User: What is the target?

Reply: It is an EF-hand domain-containing protein from Methanosarcinales, possibly just one domain of it. The binder is a nanobody.

User: These are the starting sequences.

Target: MYSTVDEIREIFEENDIGNDAVITDAEIIKIITDVDAEIDAALYRRYTTPFADKPQLIQKISKFKSTAQAMRDIQRGSNGALIKPEVMEYYEKKGEVLLEYLRTGRLEITGSKRLRMSSTTR

Nanobody: QVQLQESGGGLVQAGGSLRLSCAASGNIIIILEMGWYRQAPGKEREFVASIIYRSFTAYADSVKGRFTISRDNAKNTVYLQMNSLKPEDTAVYYCAVEAVTRDDSSELNLYWGQGTQVTVSS

Computed backbone of the complex, before any changes:
């Protein structure tokens, strides 16, 4: 996994979001796993995925997107008052921008880039 | 490395206005977020406002409707327009920038300004 349950719960604490009573560690682990698969699917054309050395940018994207998804899951399981929509959108936007920059090559992670195997055409 | 140049602080009477500026310089690939935090004497540093990427804004509840954050993307400069100032707004205001630089293109780092004093007299 590119991020951890503790990292997600640290963000929850910073945003006054509750503990295990609103979302379990097992649920967070599944979210991170699904998000990491999305990251790999977005980047496999430019990079060797999964990222064995877990570059910091990848860890950040996983953390931001997993936090947003966890907040959406909490919101669905409540009376709709626990999390302000702008907090979910904040984390979603941060993850989305970074991932799109990597996907399009406007940002690059050195050392993990997929090697080109083609020769120069005439 | 990102260097932050803050300006616009000062002494103002309650009900007055100030405009803070923070210009970011360095070998920057992307600024993911620019924003403002503040710290009053004897209190923890608290979030005031931020702008993510080009236009997504977030505000602390205590400043909504009174403060407006904006960004000049061409100058890598964030502004905080502070209207209807109250004595409780008295604090050192810190610019915060989250960015990826060409010097370390694999990491998203958080950079802090040195702070600017805002004092609101009754």
């Amino acid at each position: 996994m590119y991020s951890t349950v503790d990292e997600i719960r640290e963000i929850f604490e910073e945003n006054d979001i509750g503990n295990d009573a609103v979302i379990t560690d097992a649920e967070i682990i599944k979210i991170i796993t699904d998000v990491d698969a999305e990251i790999d699917a977005a980047l496999y054309r430019r990079y060797t995925t999964p990222f064995a050395d877990k570059p910091q940018l990848i860890q950040k994207i996983s953390k931001f997107k997993s936090t947003a998804q966890a907040m959406r899951d909490i919101q669905r399981g409540s009376n709709g008052a626990l999390i302000k929509p702008e907090v979910m959108e904040y984390y979603e936007k941060k993850g989305e921008v970074l991932l799109e920059y990597l996907r399009t090559g406007r940002l690059e992670i050195t050392g993990s880039k997929r090697l080109r195997m083609s020769s120069t055409t005439r | 490395q990102v260097q932050l140049q803050e300006s616009g602080g000062g002494l103002v009477q309650a009900g007055g206005s100030l405009r803070l500026s923070c210009a970011a310089s360095g070998n920057i690939i992307i600024i993911l977020e620019m924003g403002w935090y503040r710290q009053a004497p004897g209190k923890e540093r608290e979030f005031v406002a931020s702008i993510i990427y080009r236009s997504f804004t977030a505000y602390a509840d205590s400043v909504k409707g009174r403060f407006t954050i904006s960004r000049d993307n061409a100058k890598n400069t964030v502004y905080l327009q502070m209207n209807s100032l109250k004595p409780e707004d008295t604090a050192v205001y810190y610019c915060a920038v989250e960015a990826v630089t060409r010097d370390d293109s694999s990491e998203l780092n958080l950079y802090w300004g040195q702070g600017t004093q805002v004092t609101v007299s009754s």

Where is the site?

Reply: It is mostly helical, spanning target Gln56 to Phe64 and Glu86 to Tyr101, with loop residues Lys84 and Arg106 to Thr110 alongside. Numbering is sequential along each chain, with no antibody scheme. Every structure and binding outcome here is computed, and none is measured.

User: If you tried A58F and S106N in the binder, what outcome would you anticipate?

Reply: A predicted improvement. In CDR2, Ala58 has no stable contact, whereas Phe58 lies against target Glu89 and Tyr90. In CDR3, Ser106 only skims the surface, whereas Asn106 meets target Ile109 and hydrogen-bonds to Thr110, including its backbone. Added burial and polar pairing could both help. This becomes the best design so far.

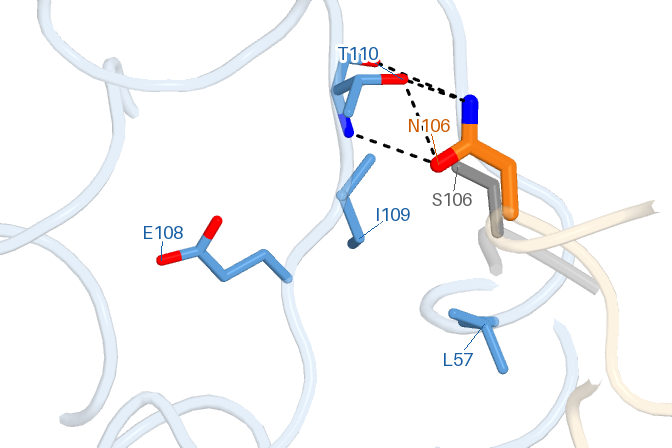
S106N near target Ile109 and Thr110, with the old side chain gray, the new one orange and target residues blue. These views use one predicted model apiece and draw its polar contacts as dashes; the description keeps to bonds found in a majority of the models.

User: True or false: adding Y53G, F56Y and S105P would outperform that design.

Reply: True, it is predicted to bind better. In CDR2, Gly53 gives up the tyrosine's packing against target Val97 and Tyr101, but binder Tyr56 and Ile52 now reach Val97, and Phe58 adds target Glu86 and Lys93. Removing a ring may let its neighbors settle closer. CDR3 position 105 stays peripheral. All three mutations carry forward into the best design so far.

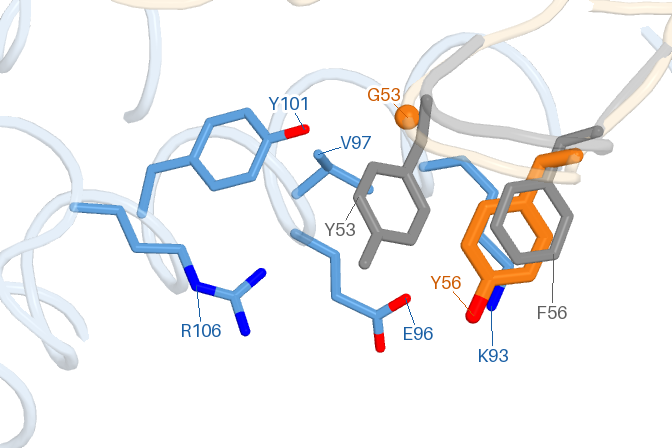
F56Y and Y53G near target Lys93, Val97 and Tyr101.

User: Would I29R with Y56F strengthen the grip?

Reply: No, predicted binding stays roughly level, so neither is kept. Arg29 in CDR1 only grazes the target loop, as isoleucine does. Phe56 covers target Lys93 and Val97 just like tyrosine, suggesting the hydroxyl is dispensable.

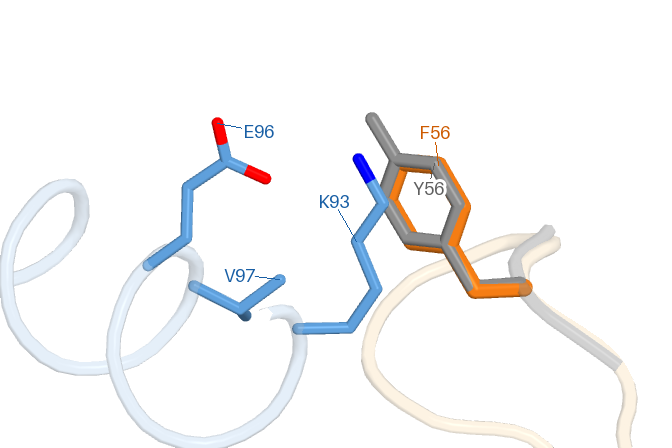
Y56F beside target Lys93 and Val97.

User: Is the G53Y, F58L, P105D variant a poorer binder than the best design so far?

Reply: Yes, poorer in the prediction. Restored Tyr53 contacts target Val97 and Tyr101, but binder Ile52 and Tyr56 lose Val97, consistent with crowding. The smaller Leu58 lets go of target Glu89 and Lys93, and Asp105 finds no partner.

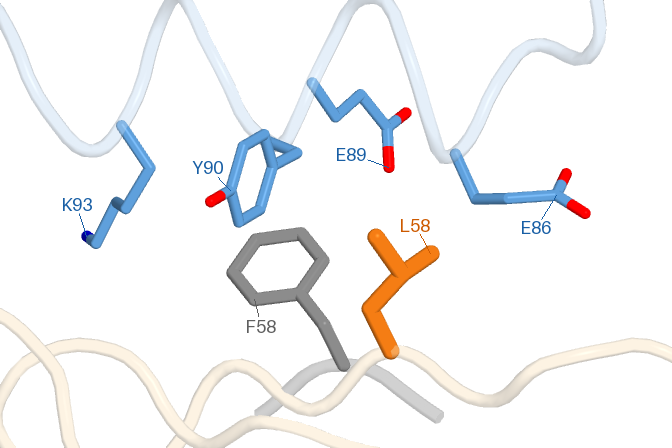
F58L near target Glu86, Glu89, Tyr90 and Lys93.

User: Is a variant with I31Y, E33V and I52Y expected to keep, gain or lose binding?

Reply: It is expected to lose a great deal. In CDR1, Tyr31 makes no lasting contact, and valine cannot reproduce Glu33's hydrogen bond to target Tyr90 or salt bridge with Lys94. Tyr52 keeps target Tyr90 and Lys93 but misses Lys94 and Val97, perhaps because it is too bulky for isoleucine's niche.

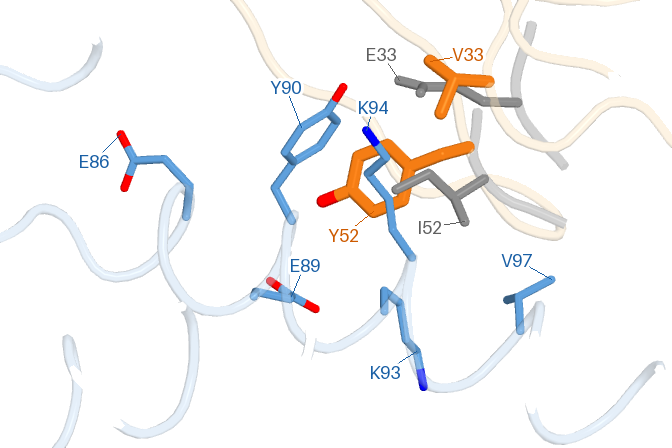
I52Y and E33V near target Tyr90, Lys94 and Val97.

User: What would you anticipate from I31S, S50R and F58L?

Reply: A predicted decline. Ser31 is as marginal as isoleucine, and Arg50 in CDR2 gains contact with target Tyr90. However, Leu58 again drops target Glu89 and Lys93, and the binder's Tyr59 backbone loses its hydrogen bond to Glu86. Reduced coverage of this helix may be responsible.

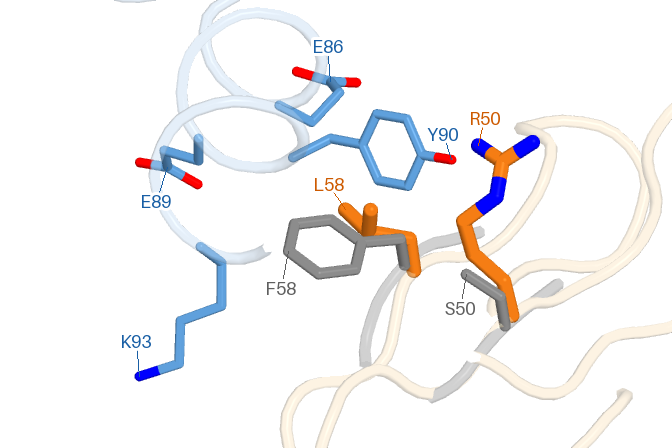
F58L and S50R near target Glu86 and Tyr90.

User: True or false: L32I with F58Y would beat the best design so far.

Reply: False, it is predicted to underperform. In CDR1, Ile32 keeps target Leu98 but trades Val97 for Tyr101. Tyr58 loses target Glu86 and Lys93, so the added hydroxyl may shift the ring, though either mutation could be the cause.

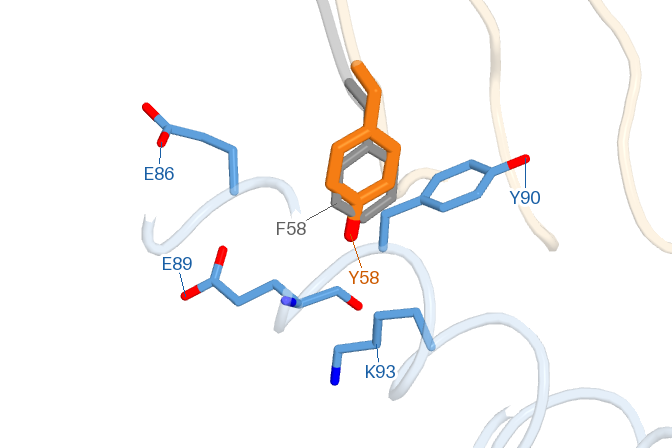
F58Y near target Glu86, Glu89, Tyr90 and Lys93.

User: Would I52D, E107A and L108Q tighten the hold?

Reply: No, the predicted hold is far weaker, with no reliable placement of the binder. Ile52 normally nestles among target Tyr90, Lys93, Lys94 and Val97, where burying a charged aspartate is probably costly. The CDR3 mutations also replace two residues that meet target Gln56, so the cause remains uncertain.

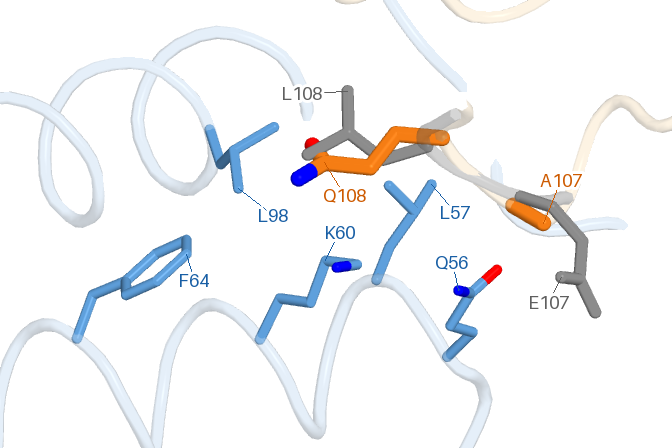
L108Q and E107A near target Gln56, Lys60 and Phe64.

User: Is the F58N, E98P, V100L variant a poorer binder?

Reply: Yes, far poorer by prediction, and its position on the target is uncertain. It removes the Phe58 ring and the CDR3 glutamate that pairs with target Lys94, and enlarges Val100, which normally rests against target Leu107. Proline might also distort CDR3.

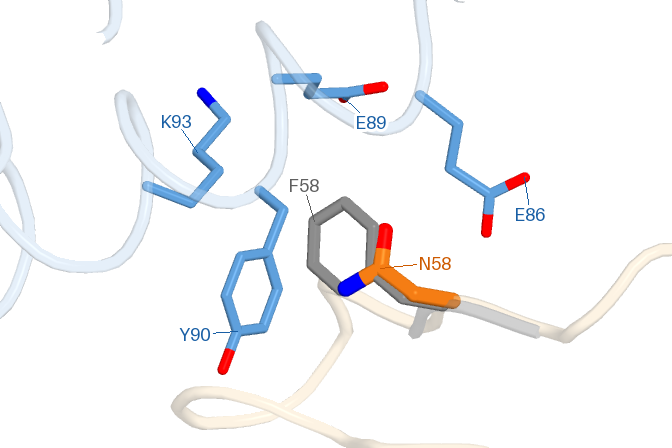
F58N near target Glu89 and Tyr90, with the variant laid onto the earlier design's pose.

User: Should S50V with F58I keep, gain or lose binding?

Reply: It is predicted to keep it, leaving the best design so far unchanged. Ile58 retains target Glu86, Glu89 and Tyr90 but not Lys93, while Val50 presses against Tyr90, which serine hardly reaches. Two branched hydrophobic side chains may together stand in for the ring.

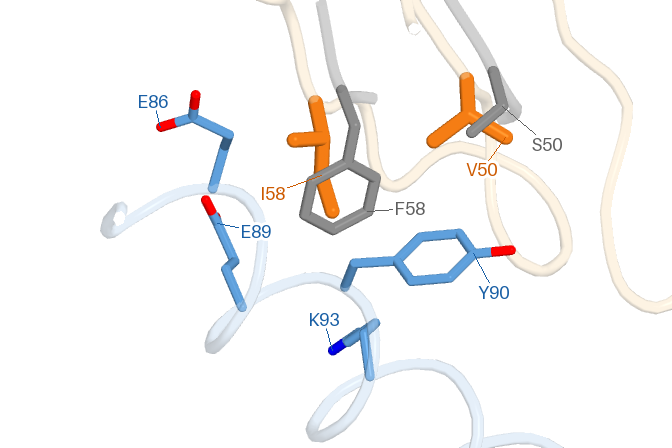
F58I and S50V near target Glu89 and Tyr90.

User: What outcome would you anticipate for I29R, R54D and D104Q?

Reply: Essentially no predicted change, so they are set aside. Arg29 gains a hydrogen bond to the target's Glu108 backbone, and Asp54 in CDR2 removes a positive charge close to target Arg106. Gln104 in CDR3, like aspartate, has no steady partner. Lost contacts with target Glu86 and Gln56 may offset any benefit.

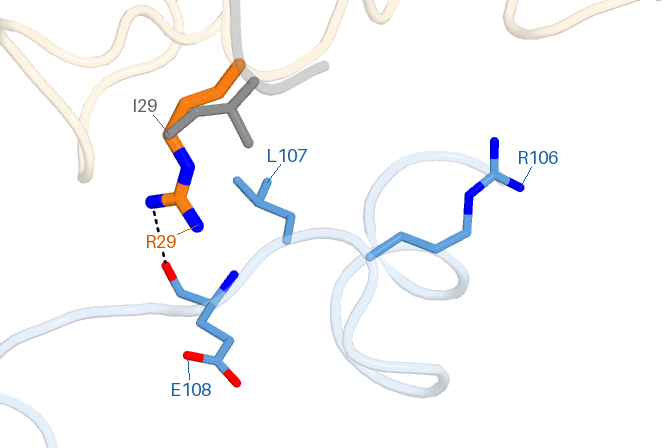
I29R beside target Arg106, Leu107 and Glu108.

User: True or false: E33M, F58Y and N106T would outperform the best design so far.

Reply: False, predicted binding falls. Met33 forfeits the hydrogen bond to target Tyr90 and the salt bridge with Lys94. The shorter Thr106 no longer bonds to target Thr110, and Tyr58 loses Glu89 and Lys93. Any of these losses could contribute.

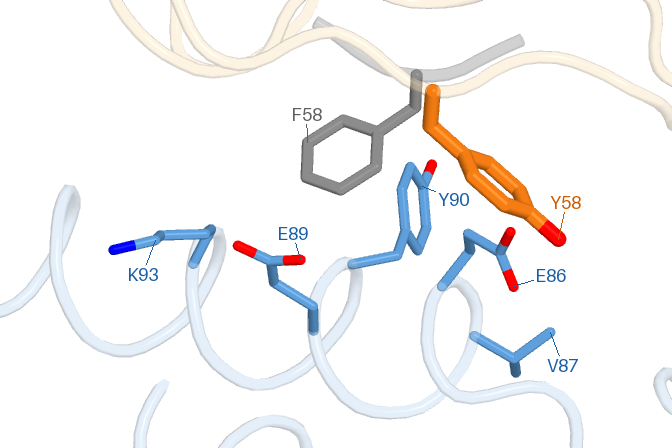
F58Y near target Glu86, Glu89, Tyr90 and Lys93.

User: Would I30E, L32W and F58M strengthen binding?

Reply: No, they weaken it in the model. In CDR1, Glu30 keeps isoleucine's contacts with target Tyr101 and Leu107 and adds a salt bridge to Arg106, while Trp32 extends to target Phe64 and Lys94. But Met58 loses target Glu89 and Lys93, and binder Tyr56 leaves Val97. The CDR1 gains apparently fail to compensate.

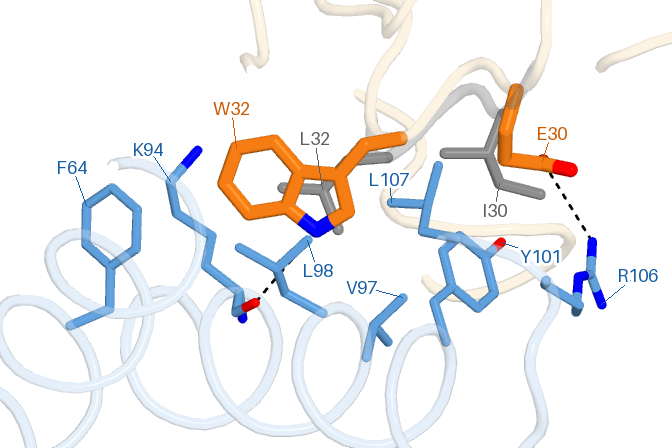
L32W and I30E near target Phe64, Lys94, Tyr101 and Arg106.

User: Is the I30F, L108N variant a poorer binder?

Reply: Yes, it is predicted to be poorer. Phe30 spreads onto target Val97 and Leu98, while binder Leu32 loses Leu98. Asn108 keeps the backbone hydrogen bond to target Gln56 and adds one to Lys60. The contacts look richer and do not readily explain the decline.

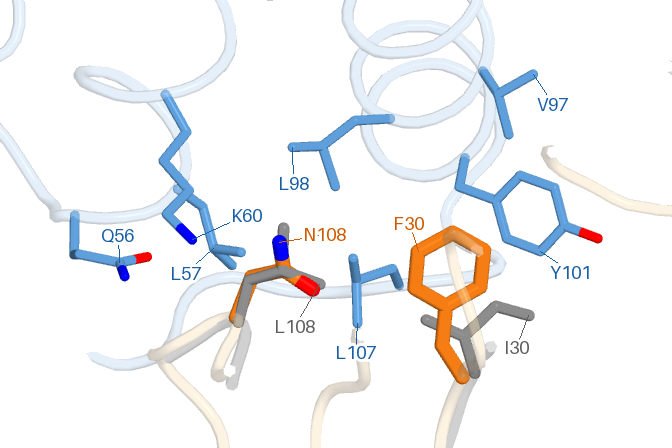
I30F and L108N near target Gln56, Lys60, Leu98 and Tyr101.

User: Would F58N, E98P and N106S keep, gain or lose binding?

Reply: A large loss is predicted. The small, polar Asn58 only brushes target Glu86, Pro98 cannot form the salt bridge with target Lys94, and Ser106 lacks asparagine's bonds to target Thr110. Three separate attachments fail together, which probably explains the size of the drop.

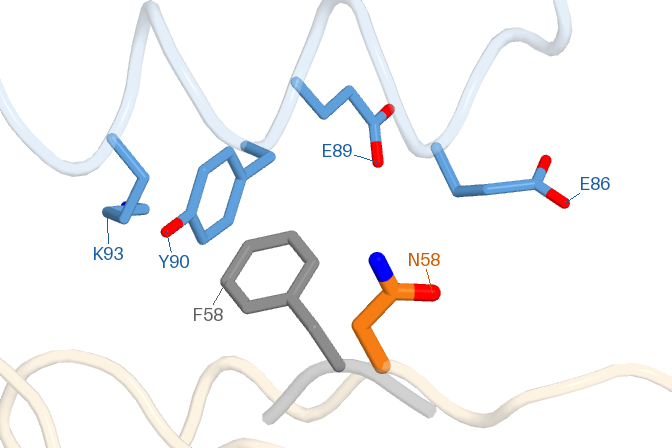
F58N near target Glu86, Glu89 and Tyr90.

User: What would you anticipate from L32W, S50T and F58I?

Reply: A steep predicted decline. Trp32 adds target Lys94 and Tyr101 to leucine's contacts, Thr50 meets Tyr90, and Ile58 loses Lys93. Since Ile58 is tolerated alongside Val50, the bulky tryptophan or the more polar threonine is the likelier problem, although the contacts do not settle it.

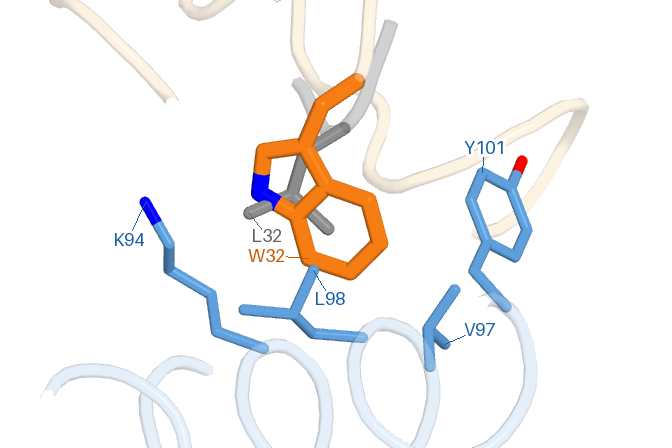
L32W near target Lys94, Val97, Leu98 and Tyr101.

User: True or false: I29R with R54E would outperform the best design so far.

Reply: False, the two are predicted to tie, and neither mutation is kept. Arg29 settles against target Leu107, and Glu54 turns the like-charge pairing with target Arg106 into a salt bridge. Water may screen these charges at the rim, limiting their value.

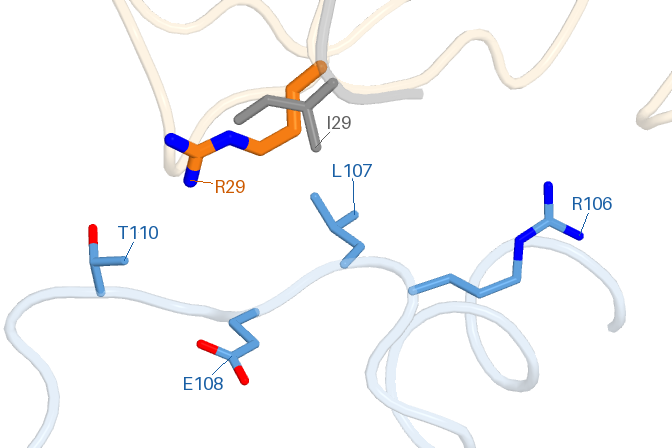
I29R beside target Arg106, Leu107 and Glu108.

User: Would I31P, G53L and F58A strengthen the grip?

Reply: No, the predicted grip is much weaker. Pro31 has no stable contact, and Ala58 abandons everything the ring covers. Leu53 touches target Val97 while binder Ile52 and Tyr56 lose it, echoing Tyr53. The missing ring and renewed crowding could both contribute.

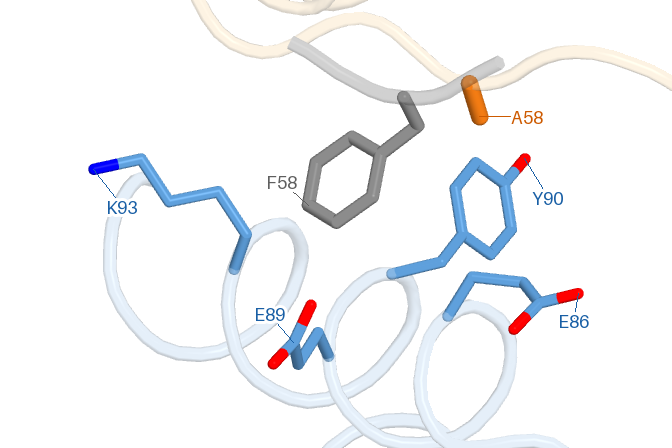
F58A near target Glu86, Glu89, Tyr90 and Lys93.

User: Which design is best overall?

Reply: The one carrying Y53G, F56Y, A58F, S105P and S106N. It is predicted to bind far better than the starting nanobody, with a confidently modelled interface.

Its sequence is: QVQLQESGGGLVQAGGSLRLSCAASGNIIIILEMGWYRQAPGKEREFVASIIGRSYTFYADSVKGRFTISRDNAKNTVYLQMNSLKPEDTAVYYCAVEAVTRDDPNELNLYWGQGTQVTVSS

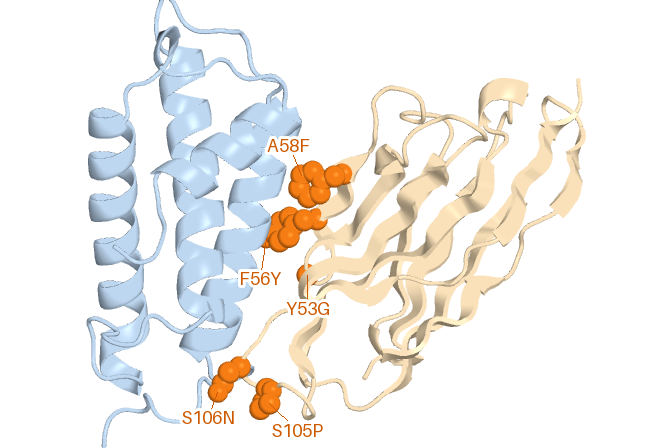
The final complex, with the target pale blue, the binder pale orange and side chains that differ from the start as orange spheres.

User: What does this target want from a binder?

Reply: The predictions favor hydrophobic coverage of the target helix from Glu86 to Tyr101, though mutations always come in groups, so individual roles are inferred. On the binder, that means Phe58 over target Tyr90 and its neighbors, a compact Ile52, either tyrosine or phenylalanine at 56, and room left by Gly53. Binder Leu32 covers target Val97 and Leu98, while Ile30 and Val100 meet target Leu107.

They also favor specific polar partners: binder Glu33 and Glu98 for target Lys94, and binder Asn106 for target Thr110. Charge changes at binder positions 29 and 54 bring no clear predicted gain.

The predictions argue against small or polar residues at binder position 58, charge or bulk at 52, larger side chains at 32 and 53, and removing the glutamates that face target Lys94.